The site on POP5, a ribonuclease P/MRP subunit from Vairimorpha, posed a mixed chemical problem. Aromatic and aliphatic side chains lay among charged residues and exposed backbone groups, so a binder had to cover greasy surface without leaving polar atoms stranded.

Target sequence: MTVRKYRYISFSYSLLEGKNVSLENSIISIIRDKVNENFGEHVLYRLQNLALLEYLHENNIFVIRVDRDICKFILFSLVSVGQINGMKVNFKILFVSGIYKKLLKRLRDSISKPENKNIC

Starting 63-residue minibinder: NEYEENLRANVRAIVAAMEEDPEPLVPDRPPKMSEEKKRLMIRIFSELGYEMDEDGKYVEKIQ

Predicted complex (target, then binder):
Amino acid sequence: MTVRKYRYISFSYSLLEGKNVSLENSIISIIRDKVNENFGEHVLYRLQNLALLEYLHENNIFVIRVDRDICKFILFSLVSVGQINGMKVNFKILFVSGIYKKLLKRLRDSISKPENKNIC
Amino acid sequence: NEYEENLRANVRAIVAAMEEDPEPLVPDRPPKMSEEKKRLMIRIFSELGYEMDEDGKYVEKIQ
Repeated sequence: MTVRKYRYISFSYSLLEGKNVSLENSIISIIRDKVNENFGEHVLYRLQNLALLEYLHENNIFVIRVDRDICKFILFSLVSVGQINGMKVNFKILFVSGIYKKLLKRLRDSISKPENKNIC
Repeated sequence: NEYEENLRANVRAIVAAMEEDPEPLVPDRPPKMSEEKKRLMIRIFSELGYEMDEDGKYVEKIQ
């Protein structure tokens, strides 16, 4: 059967200046730019399967798909981002899984449990 | 504090991904992040058993 070649990453962002600015149209380019900055073209040109799968606007949560063999470069690059267009930002990795349905279940459960709060 | 705990969770995710694939995690140059964040990341990697070698590669500590 097919070997699992993808990883699914859920992560949240917070803007430290209190603005609720959507990053939906820029998050993929932000990731690509940071990967290029950290690791150069030999990793950048391997991001062909990087895709935005979900955007949970009310929680500022993205879910992306990446190839398994470049997952660590994506995670490191996300963590290394400190600001976007002069706005301080903090990314927090929530869940990583090779199984999309498993990731979505964990994400749904984590959002539901604290009725008035998201994961810290 | 919460910032450090979030960073610790982030680095754990990176390490888990490093353990699934043998290609080394070698930044081309020091990332543009605050010196405080860099120092914390290096410390957290060390707590998880990883150190930066002379080429900037995070490698498992020798035991």

All structures and outcomes here were computed, with predicted complexes judged at their interface, and none was measured. The binder met the target with its first helix, a long loop and its second helix. Each design applied swaps to the incumbent, the best binder so far, and replaced it only after a predicted gain. Swapped residues always belong to the binder, and the partners they touch belong to the target.

## Design 1: N6→D, A9→Q, D28→A

In the first helix, N6 hydrogen-bonded to the target's K92 and A9 had no lasting partner. Loop residue D28 lay against F39 and bonded to N38, backbone to backbone. The swaps brought a predicted gain, making this the incumbent.

D6 formed a salt bridge with K92 and a hydrogen bond to N90, Q9 reached the I93 backbone, and A28 kept the old contacts. New polar pairings or removing charge beside a phenyl ring could each have helped.

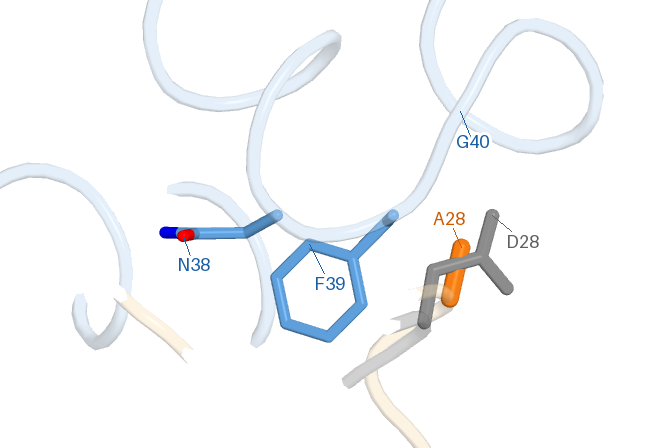
D28→A beside target N38, F39 and G40, with the old side chain gray, the new one orange and target residues blue. The close-ups each come from a single predicted structure, whose polar contacts are dashed; the text counts only contacts that most of the models share.

## Design 2: E20→D, P27→L

E20, in the first helix, formed a salt bridge with the target's R7, while loop residue P27 rested on F39. A predicted gain followed, and this design became the incumbent.

D20 kept the bridge and also engaged R68. L27 spanned F39 and F76, plausibly covering the aromatic patch better than proline. Binder K32 also paired with target E37, although binder D6 lost N90.

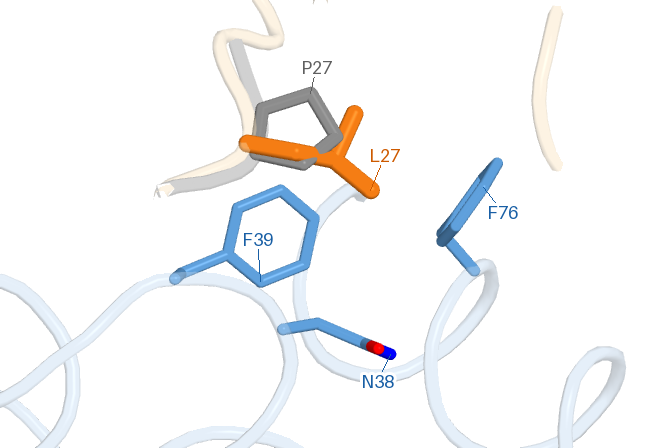
P27→L with target N38, F39 and F76.

## Design 3: Y3→F, Y58→M

Y3, in the first helix, grazed the target's N90, and loop residue Y58 had no steady partner. The prediction was essentially unchanged, so the incumbent stayed. Neither replacement added a contact, suggesting that both positions were peripheral.

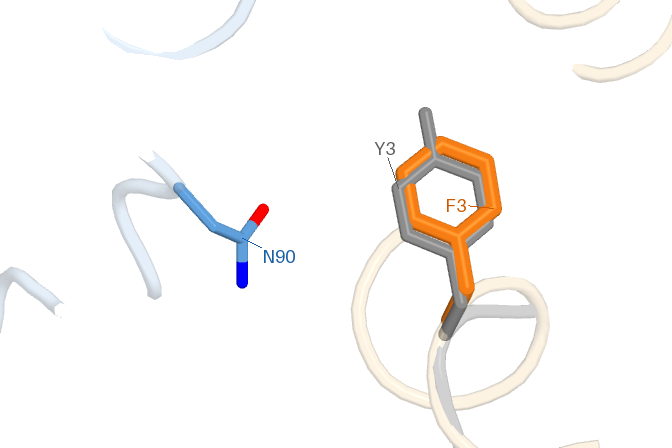
Y3→F near target N90.

## Design 4: L7→I, L25→N

L7, in the first helix, only brushed the target's V79, whereas L25 in the loop packed against F39, K72 and F76. The result was a large predicted loss.

I7 had no regular partner, and N25 retained only K72. A small polar amide probably could not replace leucine's cover over the two rings.

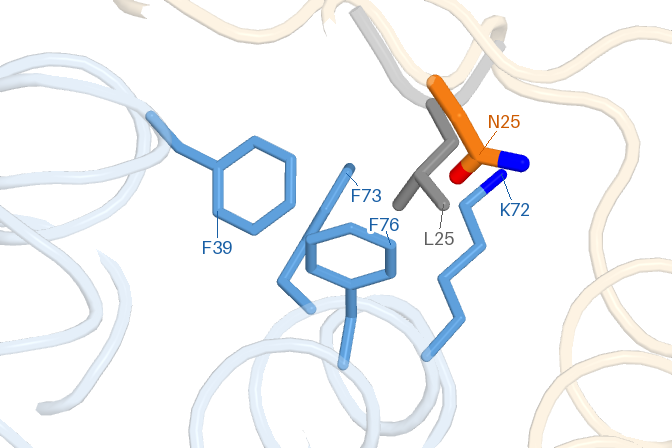
L25→N among target F39, K72, F73 and F76.

## Design 5: D20→E, L27→S

D20 engaged the target's R7 and R68, and L27 covered F39 and F76. Swapping them produced a predicted loss.

E20 kept its polar bonds but stopped packing on R68, while S27 no longer reached F76. Binder K32 also lost its salt bridge. Serine was likely too small and polar here, though the longer acid may have contributed.

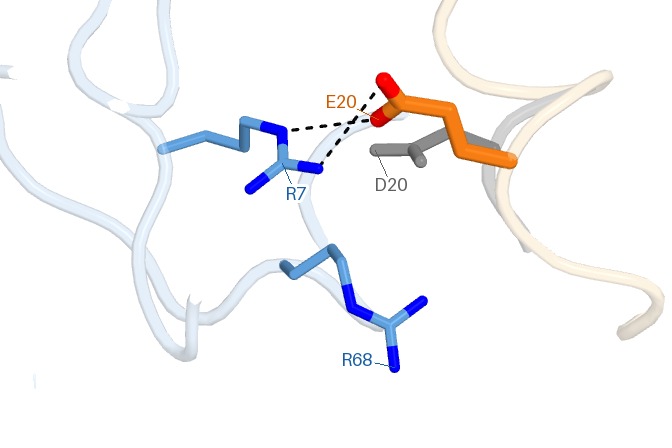
D20→E with target R7 and R68.

## Design 6: N10→F, L27→N

N10, in the first helix, packed on the target's V79 and I93 and hydrogen-bonded to the backbone of F91 and I93. L27 lay across the aromatic pair. This design suffered a large predicted loss.

F10 still packed but made neither hydrogen bond, N27 lost hold of the target, and the binder shifted. Disturbing two separate anchors probably explained the severity.

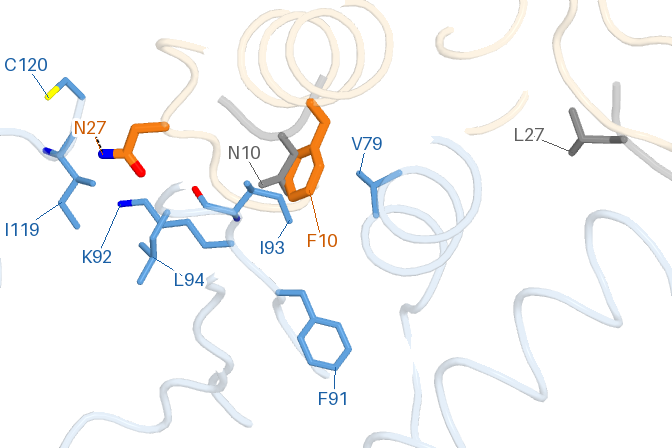
N10→F and L27→N, with target residues including V79, F91, K92 and I93.

## Design 7: Q9→R, N10→D

Both first-helix residues bonded to target backbone, Q9 at I93 and N10 at F91 and I93. No appreciable change was predicted, and the incumbent remained.

R9 additionally reached L94, while D10 kept its packing and the I93 bond but lost F91. Aspartate's similar shape may have preserved the fit, or arginine may have offset a cost.

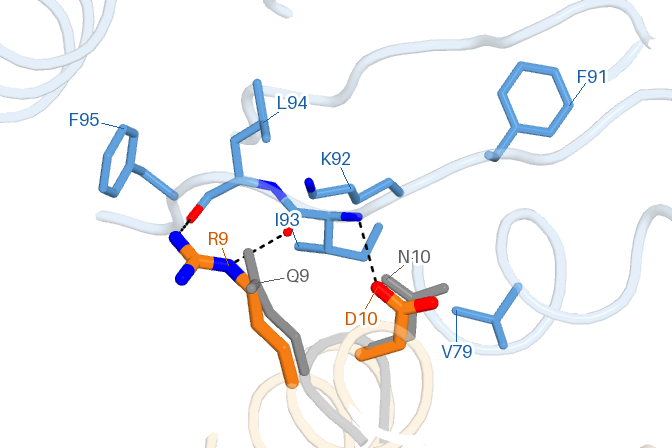
N10→D and Q9→R beside target V79, F91, I93 and L94.

## Design 8: Q9→F, A17→I, L27→E

Q9 bonded to the target's I93 backbone, A17 sat farther along that helix against C71 and K72, and L27 covered both rings. Together the swaps caused a large predicted loss.

F9 lost the hydrogen bond, and E27 touched only F76, placing charge on a greasy surface. I17 kept its partners, but nearby binder residues M18 and D20 lost contacts, perhaps through crowding. Any of the three could have been responsible.

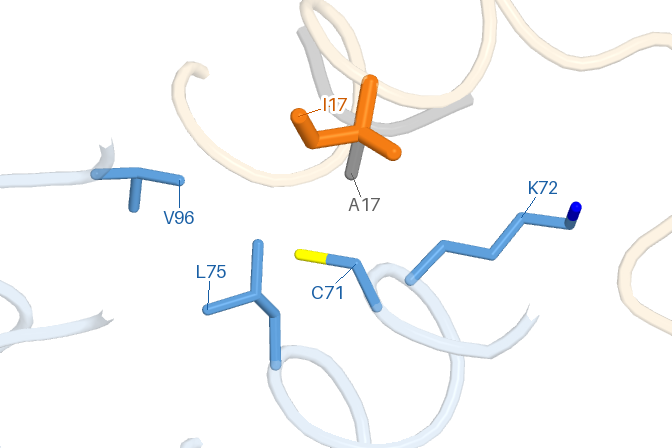
A17→I against target C71, K72, L75 and V96.

## Design 9: L7→M, N10→Y, K32→I

L7 skimmed the target's V79, N10 held the F91 and I93 backbone, and loop residue K32 formed a salt bridge with E37. The outcome was a predicted loss.

M7 packed on V79, and Y10 spread onto L78, F91 and K92, but the I93 bond and the K32 bridge disappeared. Binder A13 and I14 lost packing too, suggesting that tyrosine unseated the helix.

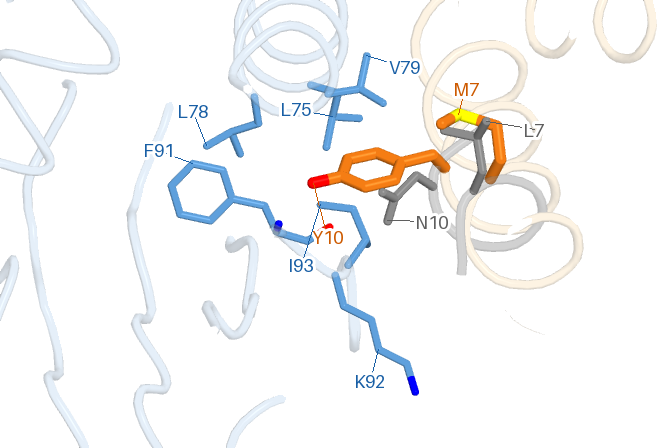
N10→Y and L7→M near target L78, V79, F91 and I93.

## Design 10: D6→E, M18→L, R29→N

In the first helix, D6 paired with the target's K92 and M18 packed on K72. Loop residue R29 bonded to the backbone of N36, E37 and N38. The design was predicted to be about level with the incumbent, which stayed.

E6 traded the salt bridge for a hydrogen bond to N90, L18 kept K72, and N29 held E37 and N38. Enough of the original arrangement apparently survived.

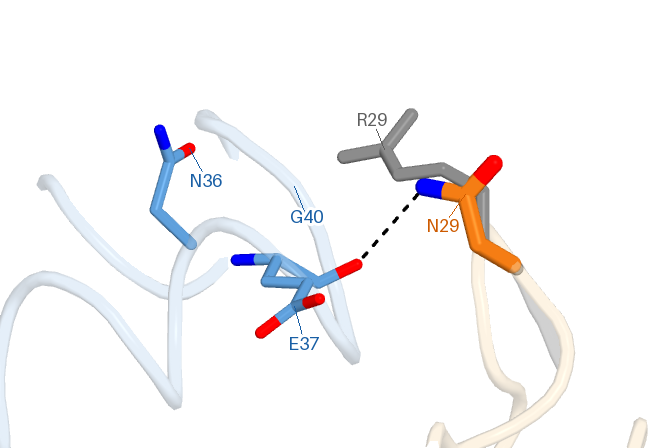
R29→N beside target N36, E37 and G40.

## Design 11: L7→V, N10→L, R29→W

L7 lay at the edge of the target's V79, while N10 and R29 each bonded to exposed backbone. Here the swaps gave a predicted loss.

V7 remained marginal, L10 packed without hydrogen bonding, and W29 merely grazed E37 and N38. Nonpolar bulk was probably a poor exchange for backbone bonds.

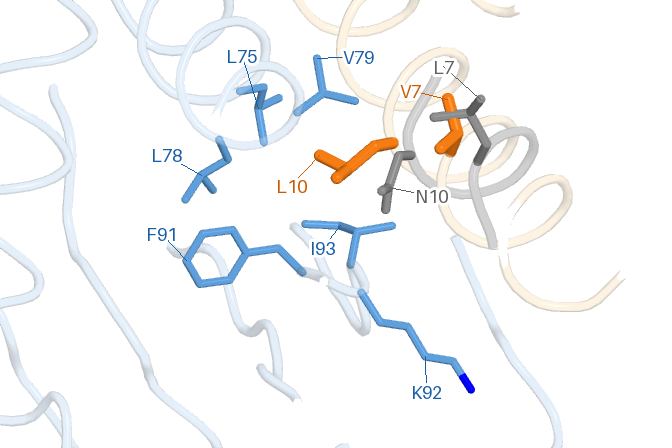
N10→L and L7→V near target V79, F91, K92 and I93.

## Design 12: L25→E, R29→Q

In the loop, L25 packed on the target's F39, K72 and F76, and R29 held the backbone from N36 to N38. A large predicted loss resulted.

E25 touched F39 and F73 but left K72 and F76, while Q29 bonded only to E37. Putting a carboxylate against aromatic rings was likely costly, and the weakened backbone pairing may have compounded it.

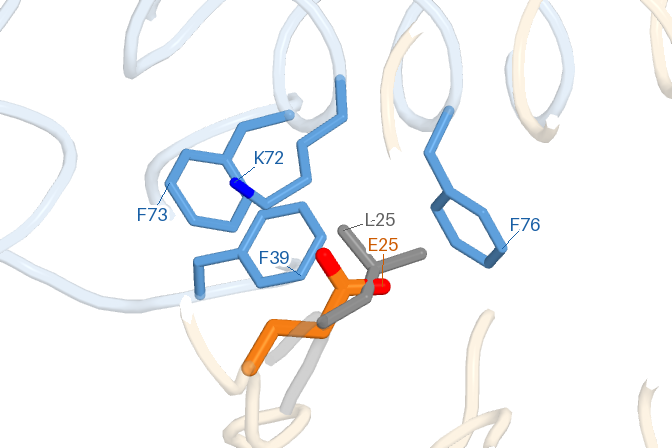
L25→E among target F39, K72, F73 and F76.

## Design 13: A28→T, K37→R, M41→Q

Loop residue A28 met the target's N38 and F39. In the second helix, K37 bonded to the backbone of V79 and V81, and both it and M41 packed on V79. These swaps amounted to a predicted loss.

T28 added a bond to N38, but binder R29 lost its bonds to N36 and E37. R37 kept only the V79 hydrogen bond, and Q41 scarcely made contact. Thinner cover over V79 may have mattered.

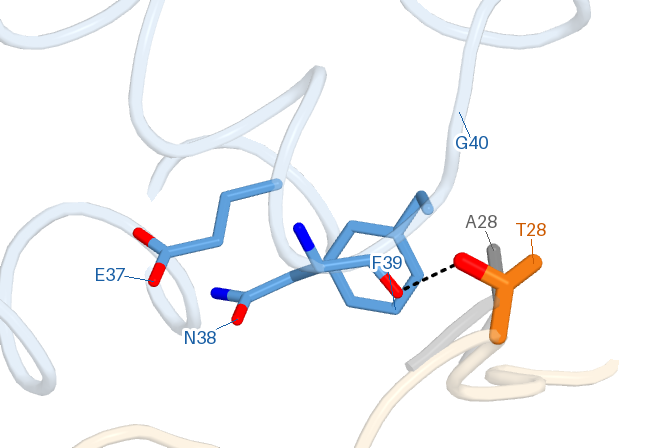
A28→T with target E37, N38, F39 and G40.

## Design 14: N10→Y, K32→H

N10 bonded to the target's F91 and I93, and K32 paired with E37. Against the incumbent, this was a predicted loss.

Y10 again kept the F91 bond but not the I93 bond, and binder A13 and I14 again lost packing. H32 made no salt bridge. Both tyrosine designs also removed the lysine, so the two costs could not be separated.

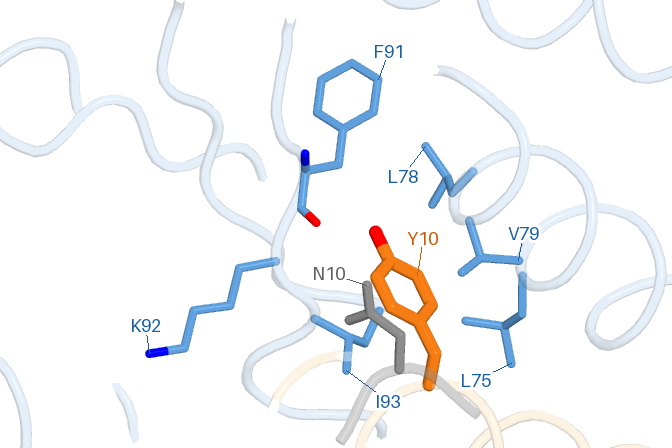
N10→Y near target L78, V79, F91 and I93.

## Design 15: L7→F, D21→E, R29→H

L7 lightly touched the target's V79. In the loop, D21 formed salt bridges with R68 and K72, and R29 held the backbone from N36 to N38. The combination led to a predicted loss.

F7 packed on V79, but E21 lost both bridges and H29 lost the backbone bonds. Those polar losses presumably outweighed the added packing.

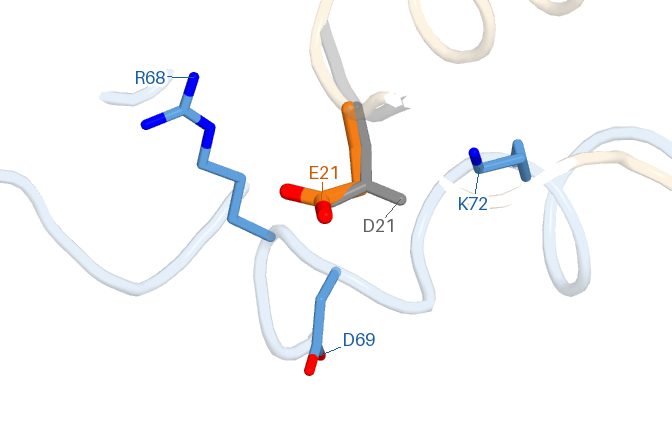
D21→E with target R68, D69 and K72.

## Design 16: N10→L, E23→N

N10 bonded to the target's strand backbone, while loop residue E23 paired with R46, packed on F73 and bonded to K72 through its backbone. A predicted loss followed.

L10 made no hydrogen bonds, and N23 retained only K72. Binder A13 lost I93, as with every bulkier or greasier residue tried at position 10, hinting that the helix's seating depended on a compact polar group.

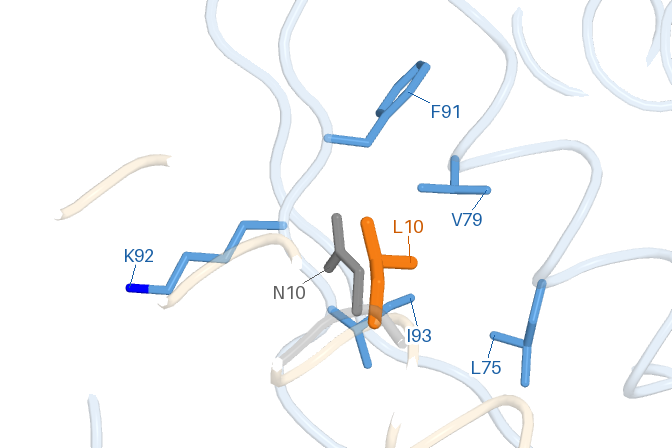
N10→L near target L75, V79, F91 and I93.

## What the target asked for

The best overall was design 2, a large predicted gain over the start, with a confidently modelled interface. It carried N6→D, A9→Q, E20→D, P27→L and D28→A.

Final sequence: NEYEEDLRQNVRAIVAAMEDDPEPLVLARPPKMSEEKKRLMIRIFSELGYEMDEDGKYVEKIQ

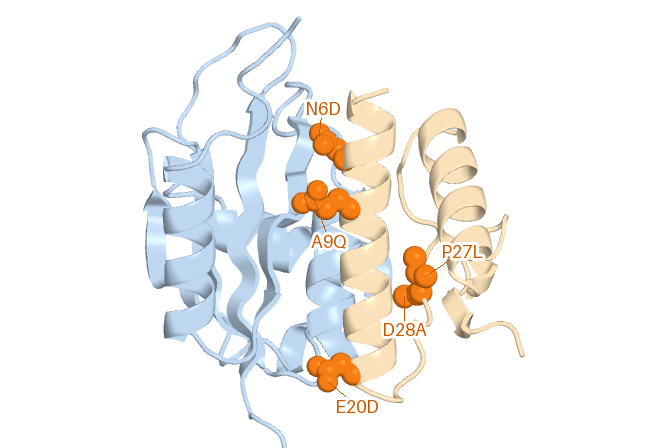
The final complex, with the target pale blue, the binder pale orange and side chains differing from the start as orange spheres.

No swap was tested alone, so these lessons rest on patterns. The predictions favored leucines at binder positions 25 and 27, over the target's F39 and F76, and a compact polar residue at 10, facing the F91 and I93 backbone. They favored keeping binder D20, D21 and E23 against the target's basic residues, and arginine or asparagine at 29 along its backbone.

Binder A17, K32, K37 and M41 also seemed worth retaining, while positions 3, 6, 18 and 58 tolerated the swaps tried. The predictions argued against polar or charged groups on the aromatic patch, and against bulky or greasy side chains that sacrificed backbone hydrogen bonds, even when they touched more of the target.